A methionine in a loop between two helices is the landmark of this site on the PTS EIIB type-3 domain-containing protein from Enterococcus. Around it lie aliphatic side chains, an asparagine and charges of both signs. The binder is a 123-residue nanobody. All structures here are computed, so read every effect on binding as a prediction, not a measurement.

Target sequence: MEKVVFIDRSTLAGSLIKIFARNIQLLSEDQISVTVVTPERLANYRFAQEKLVLVDPLLSLTDPMIKQAIPPRIKRLSFPVNHYSGMNTEAILELIQQA

Starting nanobody: EVQLVESGGGLVKPGGSLRLSCAASGFTISSLVMAWFRQAPGKEREFVSAIDEGGSTYYADSVKGRFTISRDNAKNSLYLQMNSLRAEDTAVYYCAAQIGSSGTRYPRFRNVWGQGTLVTVSS

In silico complex, binder last:
């Protein structure tokens, strides 16, 4: 089982990032575990064996809050805007698998 | 065969309200993720709201508290109630359905999109 973190700028119980997270777990038949974390909670999140961090396209990877909280050993990418805006879950799954 | 048709767009003054409708034909929406997106001139299409198969609702931060998504399974239709409209809500609004397939080794999702309905918020 591979572990991935999604950084979600929304504090709402429901957001598009959370839909992606649920759909990735469904499409992968639970072979990929997704944890959704807000930037505010990221400082207290303890990374372990996560393969990848995908960041909300409305956040910047160079934001010190984001950059400093993710260990250098863990790959980070932004959600591609075209896949995010198109609800293209299968493309996001492929990106995770190729990472 | 499979189609989503949006309606209810129009011209409205700031602070006003509109109700968008999305009628589905060729498939049943009751157990699907359904969503609204919008695209303003010169901008990327952006997420507005979604409702999942269990009825949980999802909103972009910019519309939370002002917009309400709902589904009427008997009419096979999706709705977006838009209140307290602002000039920045001006866009073409699209309805989308995320259709899953069964009978494969892995579940698959594909999207069906409507042609859009224009909402203009102007004084």
């Amino acid at each position: 089982m591979e572990k991935v973190v999604f950084i979600d700028r929304s504090t709402l119980a429901g957001s598009l990032i959370k839909i992606f997270a649920r759909n990735i777990q469904l499409l992968s038949e639970d072979q990929i575990s997704v944890t959704v974390v807000t930037p505010e909670r990221l400082a207290n999140y303890r990374f372990a064996q996560e393969k990848l961090v995908l960041v909300d396209p409305l956040l910047s990877l160079t934001d010190p809050m984001i950059k400093q909280a993710i260990p250098p050993r863990i790959k980070r990418l932004s959600f591609p805007v075209n896949h995010y805006s198109g609800m293209n879950t299968e493309a996001i799954l492929e990106l995770i698998q190729q990472a | 065969e499979v189609q989503l048709v949006e309606s209810g767009g129009g011209l409205v003054k700031p602070g006003g309200s509109l109700r968008l409708s999305c009628a589905a034909s060729g498939f049943t929406i009751s157990s699907l993720v359904m969503a609204w997106f919008r695209q303003a001139p010169g901008k990327e299409r952006e997420f507005v709201s979604a409702i999942d198969e269990g009825g949980s609702t999802y909103y972009a931060d910019s519309v939370k508290g002002r917009f309400t998504i709902s589904r009427d399974n008997a009419k096979n239709s999706l709705y977006l109630q838009m209140n307290s409209l602002r000039a920045e809500d001006t866009a073409v609004y699209y309805c989308a359905a995320q259709i899953g397939s069964s009978g494969t080794r892995y579940p698959r999702f594909r999207n069906v999109w409507g042609q859009g309905t224009l909402v203009t918020v102007s004084s």

Numbering runs sequentially along each chain and follows no antibody scheme. The landmark is target Met87, which initially meets the nanobody's framework and two of its binding loops, CDR1 and CDR3. Each trial mutates the best design so far, called the incumbent, and is compared with it.

Trial 1 is Val33→Leu/Thr104→Ser. Val33, in CDR1, only grazes target Arg22 and Met87, while Thr104, in CDR3, has no lasting contact. If these mutations are introduced, predicted binding improves greatly, and both are carried forward. Leu33 now rests against target Met87, whereas Ser104 stays out of steady contact. The longer leucine plausibly closes a hydrophobic gap beside the methionine, though neither mutation is tested alone.

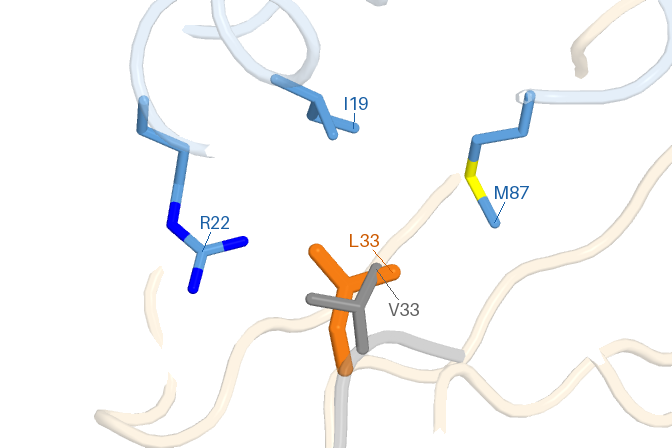
Val33→Leu, with the old side chain in gray, the new one in orange, and target Ile19, Arg22 and Met87 in blue. Here and below, any dashes link polar atoms that lie close in one sampled model; the discussion ignores those that don't recur across predictions.

Trial 2, Leu33→Glu/Arg108→His, changes the leucine against target Met87 and a CDR3 arginine that forms a salt bridge with target Glu90. The pair is expected to lower affinity sharply. The variant has no reliable modelled position on the target, so its contacts are unknown. Placing a carboxylate beside methionine could be costly, and a mostly neutral histidine would replace arginine's charge poorly.

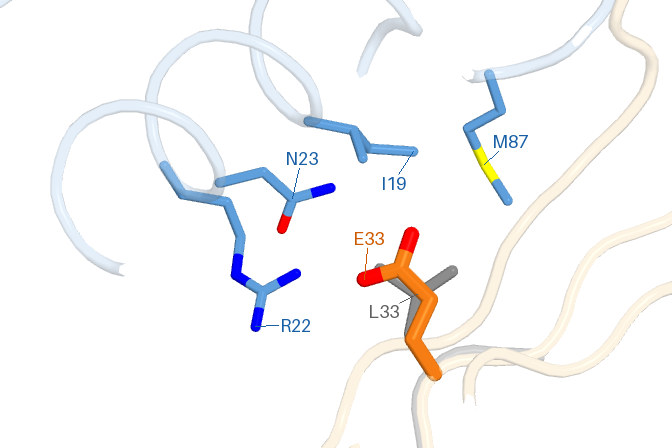
Leu33→Glu laid onto the incumbent's pose, near target Ile19, Arg22, Asn23 and Met87.

Trial 3 is Leu33→Arg/Tyr59→Ala. Leu33 touches target Met87, and Tyr59, in CDR2, shares a backbone-to-backbone hydrogen bond with target Gly14. Predicted binding after these mutations is far worse than the incumbent's. No convincing complex emerges. Arginine would bring positive charge to a nonpolar patch near target Arg22. Alanine can still make a backbone hydrogen bond, so any harm at position 59 is probably indirect.

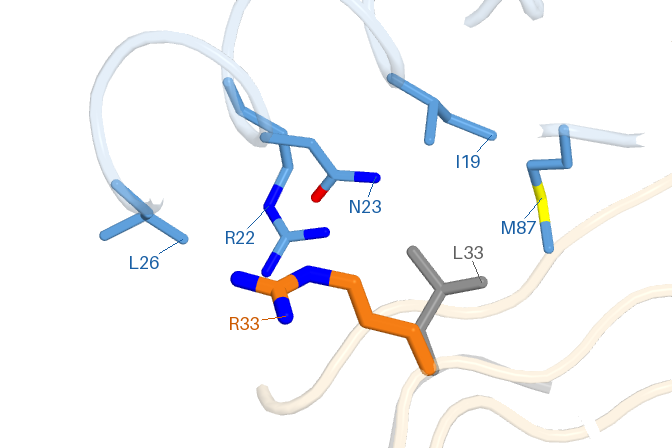
Leu33→Arg superimposed on the incumbent's pose, with target Ile19, Arg22, Asn23, Leu26 and Met87.

In trial 4, Glu53→Tyr/Gln98→Ile replaces a CDR2 glutamate salt-bridged to target Arg22 and a CDR3 glutamine hydrogen-bonded to target Asn23. If both are introduced, modelled binding weakens greatly. The nanobody's placement becomes uncertain. Tyrosine lacks the negative charge and isoleucine's side chain cannot hydrogen-bond, so either mutation could leave a polar target group without its partner.

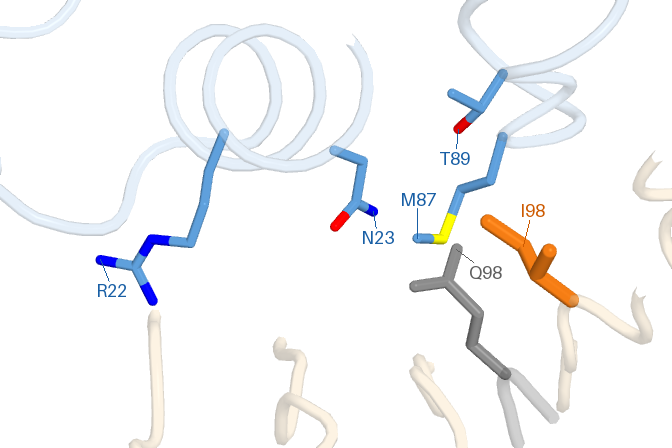
Gln98→Ile among target Arg22, Asn23, Met87 and Thr89.

Trial 5, Leu33→Val/Glu53→Asp, alters the residues that meet target Met87 and Arg22, respectively, while keeping the chemical class of each. These mutations are expected to lower affinity by a wide margin. There is no dependable pose to inspect. Each side chain is one carbon shorter, which suggests that suitable chemistry also needs enough reach.

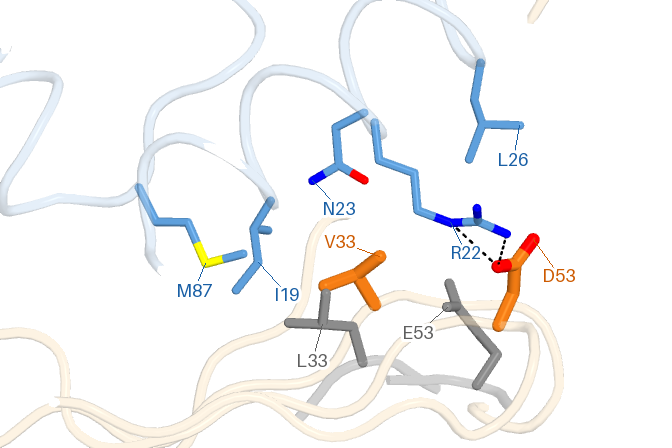
Leu33→Val/Glu53→Asp beside target Ile19, Arg22, Asn23, Leu26 and Met87.

Trial 6 is Thr57→Glu/Arg108→Trp. Thr57, in CDR2, brushes target Gly14, and Arg108 pairs with target Glu90. Computed binding afterward is much worse than that of the incumbent. The new contacts cannot be assigned with confidence. Tryptophan offers a broad surface but no charge, making a lost salt bridge one likely cause, although the added glutamate may also contribute.

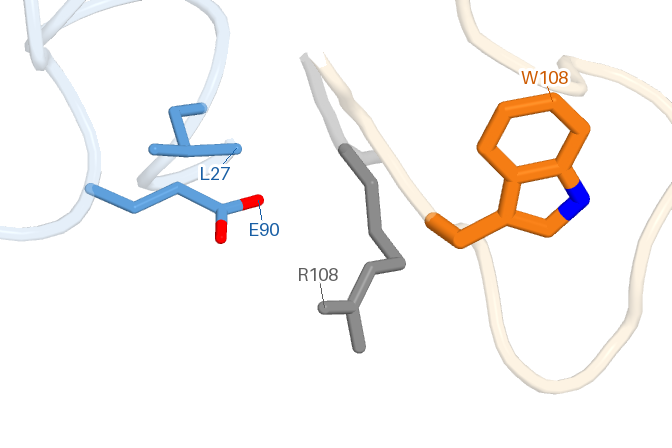
Arg108→Trp laid onto the incumbent's pose, next to target Leu27 and Glu90.

Trial 7 makes Leu33→Ile/Phe109→His. Leu33 lies against target Met87. Phe109, in CDR3, nestles among target Asn23, Leu26 and Thr89, and its backbone hydrogen-bonds to target Glu90. If these mutations are made, predicted binding weakens steeply. The modelling settles on no clear arrangement. Histidine is smaller and more polar than phenylalanine, and isoleucine branches closer to the backbone than leucine, so either might spoil a close fit.

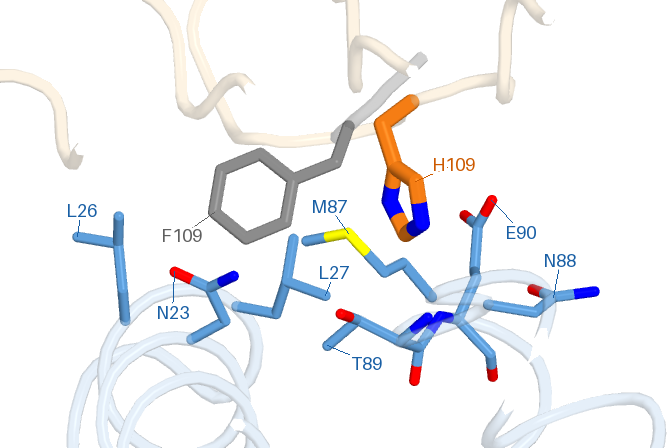
Phe109→His with nearby target residues, including Asn23, Leu26, Leu27, Thr89 and Glu90.

Trial 8 is Tyr58→Leu/Arg105→Tyr. Tyr58, in CDR2, covers target Gly14, Ser15 and Ile19, while Arg105, in CDR3, only skims target Glu29. The pair is expected to reduce affinity greatly. No trustworthy pose results. A flat ring can lie close against the backbone at a glycine, and branched leucine may do this poorly. Removing a positive charge near the target's glutamate could matter too.

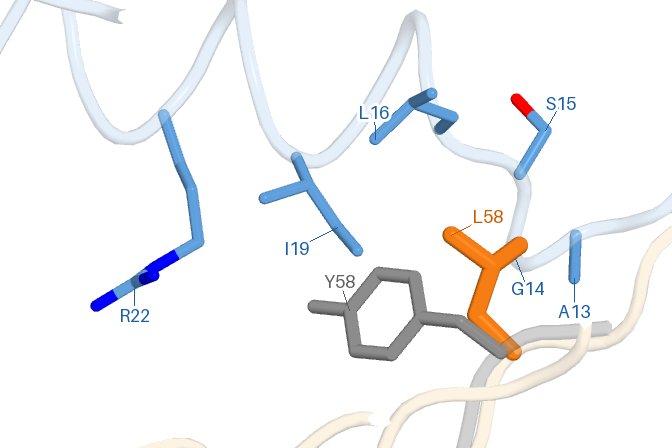
Tyr58→Leu placed on the incumbent's pose, with target residues including Gly14, Ser15, Leu16 and Ile19.

In trial 9, Phe109→Thr/Asn111→Leu changes the ring against target Asn23, Leu26 and Thr89, along with a CDR3 asparagine that hydrogen-bonds to the backbone of target Gly86 and Met87. Predicted binding of this variant is far below the incumbent's. Its position on the target is unresolved. Threonine would fill much less space than the ring, and leucine has no amide to offer the target's backbone, so both are plausible liabilities.

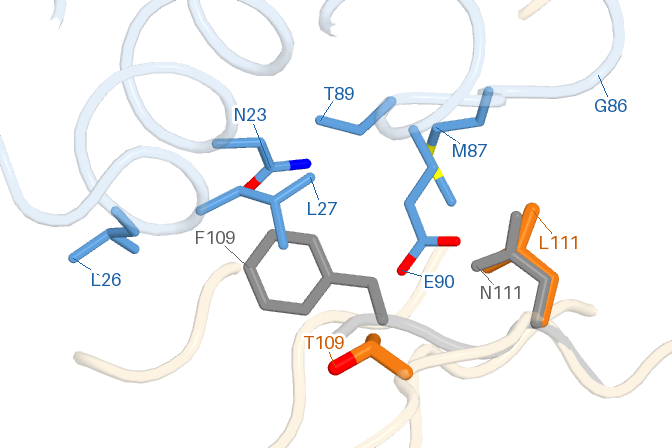
Phe109→Thr/Asn111→Leu laid onto the incumbent's pose, near target Asn23, Leu26, Gly86, Met87 and Thr89.

Trial 10, Leu33→Met/Phe109→Tyr, again involves the leucine on target Met87 and the ring beside target Asn23, Leu26 and Thr89. If the nanobody takes both mutations, modelled binding becomes much weaker. No reliable contacts are available to explain why such modest substitutions cost so much. There may be no room for tyrosine's hydroxyl, or flexible methionine may fit less snugly than leucine.

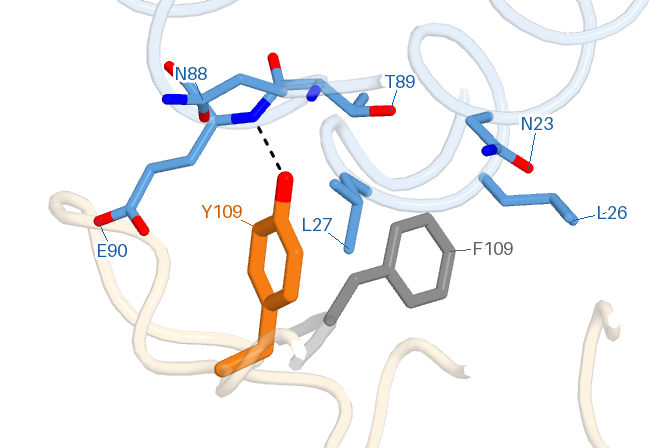
Phe109→Tyr among target Asn23, Leu26, Leu27, Asn88, Thr89 and Glu90.

Trial 11 is Ala50→Arg/Arg108→Lys. Ala50, in CDR2, lightly touches target Ile19, and Arg108 holds its salt bridge with target Glu90. These mutations are expected to lower affinity markedly. The complex is too uncertain to interpret. A long, charged arginine may crowd the space by the target's isoleucine. Lysine preserves the charge at 108, but this pairing cannot show whether it would serve on its own.

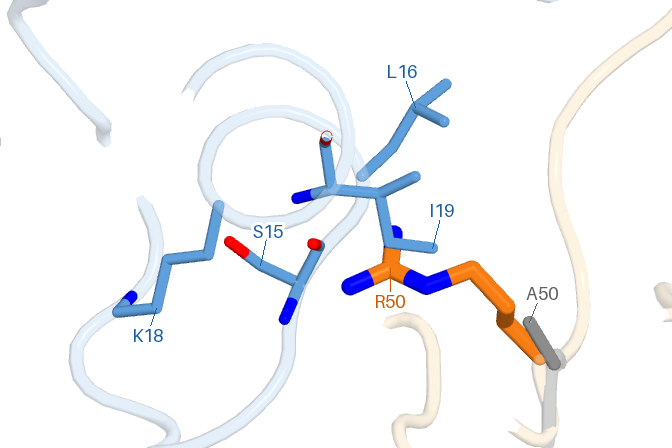
Ala50→Arg superimposed on the incumbent's pose, with target Ser15, Leu16, Lys18 and Ile19.

Trial 12 makes Leu32→Ala/Gln98→Glu. Leu32, in CDR1, has no persistent target contact, whereas Gln98 hydrogen-bonds to target Asn23. Binding after these mutations is predicted to be far poorer than the incumbent's. No well-defined pose appears. Glutamate resembles glutamine in shape but gives up a hydrogen-bond donor and adds a charge that may be hard to bury. Trimming Leu32 might also unsettle its loop.

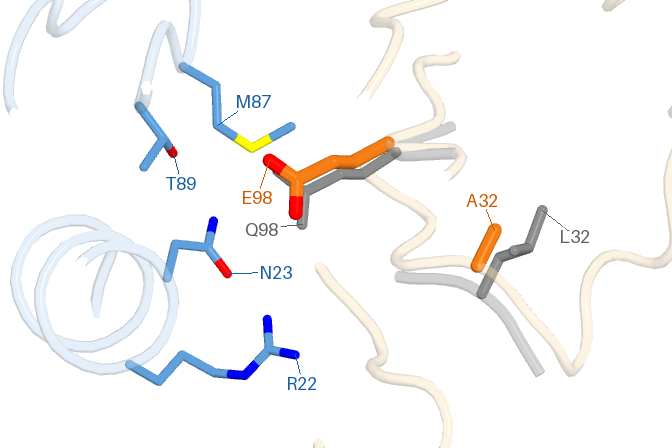
Leu32→Ala/Gln98→Glu placed on the incumbent's pose, beside target Arg22, Asn23, Met87 and Thr89.

Trial 13, Leu33→Val/Tyr58→Ala, changes the leucine against target Met87 and the tyrosine over target Gly14, Ser15 and Ile19. If both are introduced, computed binding weakens severely. The nanobody cannot be placed with confidence. Smaller side chains would probably leave gaps at both patches. Since valine again comes with another mutation, its own effect remains unseparated.

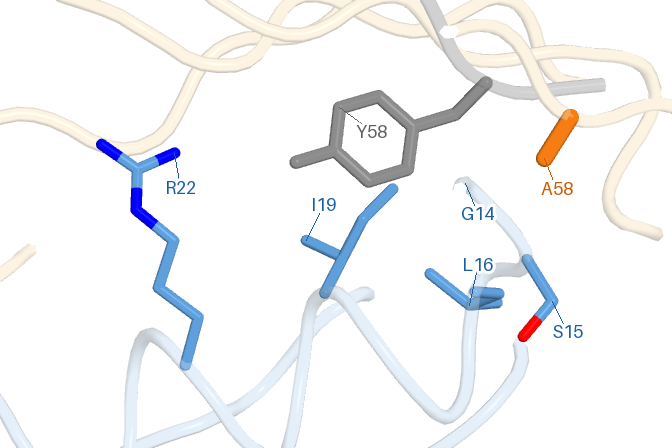
Tyr58→Ala facing target Gly14, Ser15, Leu16, Ile19 and Arg22.

Trial 14 is Arg105→Asn/Tyr106→Arg. Both CDR3 residues make only glancing contact with target Glu29. The pair is expected to raise affinity greatly, and this variant becomes the incumbent. Asn105 still just brushes target Glu29, but Arg106 forms a salt bridge with target Glu90, joining the binder's Arg108. Elsewhere, the salt bridge between binder Asp61 and target Arg9 is lost. The loop's net charge is unchanged, so the gain plausibly comes from putting an arginine where it can reach a partner, though the two mutations are not tested separately.

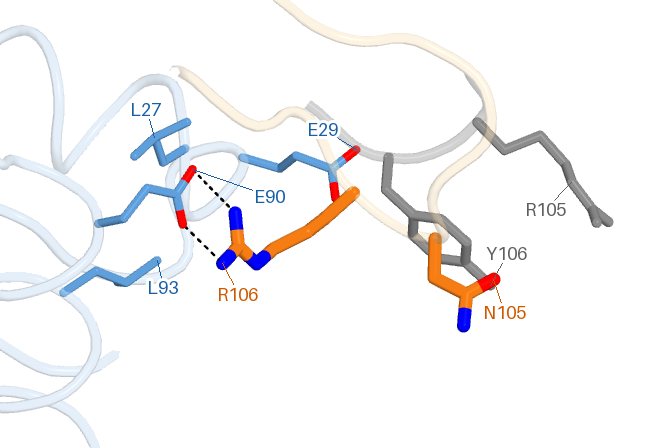
Arg105→Asn/Tyr106→Arg near target Leu27, Glu29, Glu90 and Leu93.

Trial 15 applies Tyr58→Thr/Asn105→Asp to this incumbent. Tyr58 lies across target Gly14, Ser15 and Ile19, and Asn105 grazes target Glu29. Predicted binding afterward is much worse than the incumbent's. No credible pose is found. Threonine, like leucine and alanine before it, may be unable to replace the broad ring, while aspartate could be repelled by the target's glutamate.

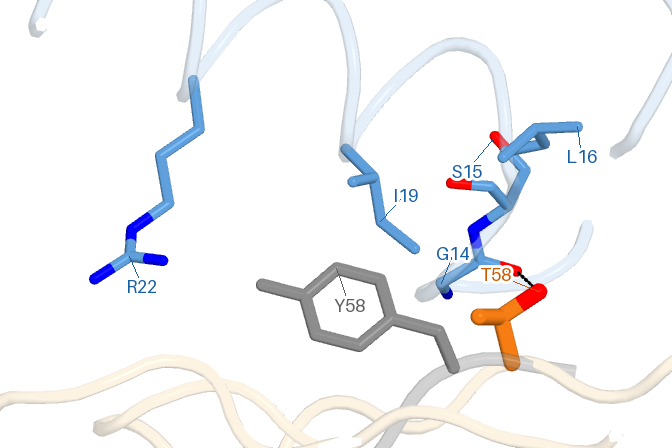
Tyr58→Thr with target Gly14, Ser15, Leu16, Ile19 and Arg22.

In trial 16, Gln98→Asp/Arg106→Phe replaces the hydrogen-bond partner of target Asn23 and a salt-bridge partner of target Glu90. If these mutations are introduced, predicted binding falls sharply. The geometry of the complex is left in doubt. Phenylalanine cannot form the salt bridge, and aspartate, like isoleucine and glutamate at position 98, lacks the amide that may suit the target's asparagine.

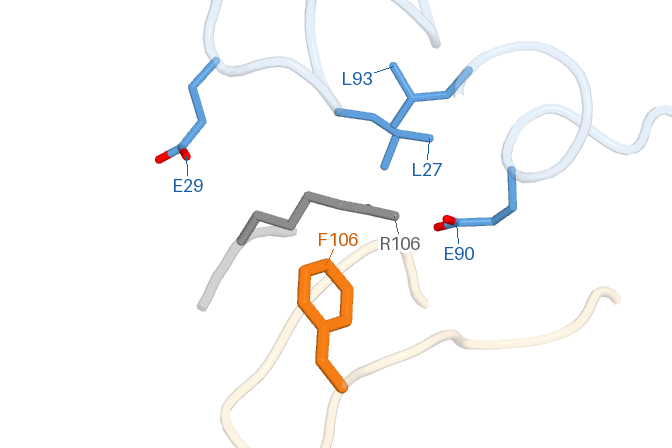
Arg106→Phe laid onto the incumbent's pose, near target Leu27, Glu29, Glu90 and Leu93.

Trial 17 is Leu33→Tyr/Asp52→Ser. In this incumbent Leu33 sits against target Ile19 as well as Met87, and Asp52, in CDR2, has slight contact with target Arg22. The mutations are expected to lower affinity greatly. Tyr33 leans on target Ile19 and Arg22 and hydrogen-bonds to target Asn23, leaving the methionine, while Ser52 makes no stable contact. The nanobody shifts: its Glu44 parts from target Val81, its Phe47 from target Ile19, and its Tyr59 loses the backbone hydrogen bond to target Gly14. The larger ring may force this movement, gaining local contacts at the expense of others.

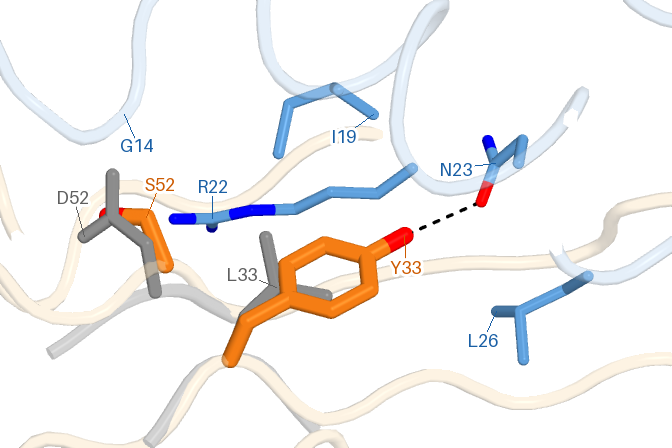
Leu33→Tyr/Asp52→Ser with the old binder laid onto the new pose, beside target Gly14, Ile19, Arg22, Asn23 and Leu26.

The best design overall comes from trial 14. It carries Val33→Leu/Thr104→Ser/Arg105→Asn/Tyr106→Arg and is predicted to bind far better than the starting nanobody, with a confidently modelled interface.

Final nanobody: EVQLVESGGGLVKPGGSLRLSCAASGFTISSLLMAWFRQAPGKEREFVSAIDEGGSTYYADSVKGRFTISRDNAKNSLYLQMNSLRAEDTAVYYCAAQIGSSGSNRPRFRNVWGQGTLVTVSS

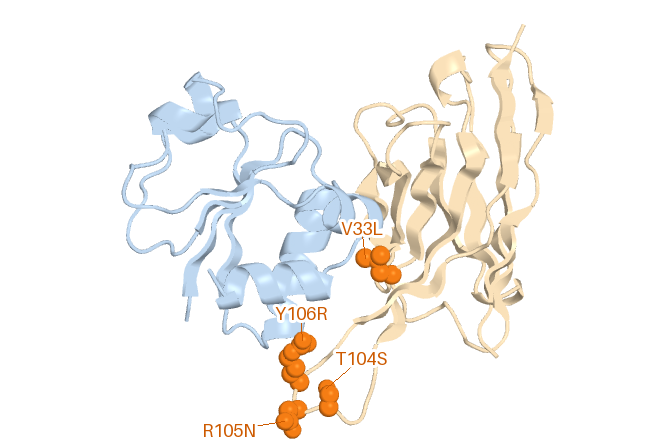
The whole final complex, with the target in pale blue, the binder in pale orange and the side chains that differ from the start as orange spheres.

Because every trial pairs two mutations, preferences at single positions are inferences. At the hydrophobic center, the predictions favor leucine at binder position 33, spanning target Ile19 and Met87. They also favor keeping the binder's aromatic rings, Tyr58 over target Gly14, Ser15 and Ile19, and Phe109 against target Asn23, Leu26 and Leu27. Framework residues Phe37, Phe47 and Trp113 add further packing, although no trial varies them.

Around that center, the favored design matches the target's polar groups. Binder Glu53 supplies a long acidic side chain for target Arg22, and binder Arg106 and Arg108 supply positive charge for target Glu90. The amide of binder Gln98 meets target Asn23, and that of binder Asn111 meets the backbone of target Gly86 and Met87.

In the binder, the predictions argue against charge or a bulky ring at 33, a large charged residue at 50, smaller side chains at 58 and 109, and removal of the matched charges and amides. Even conservative pairs of mutations fare poorly at established contacts, so the predictions favor preserving those contacts in length and shape while filling out positions that only brush the target.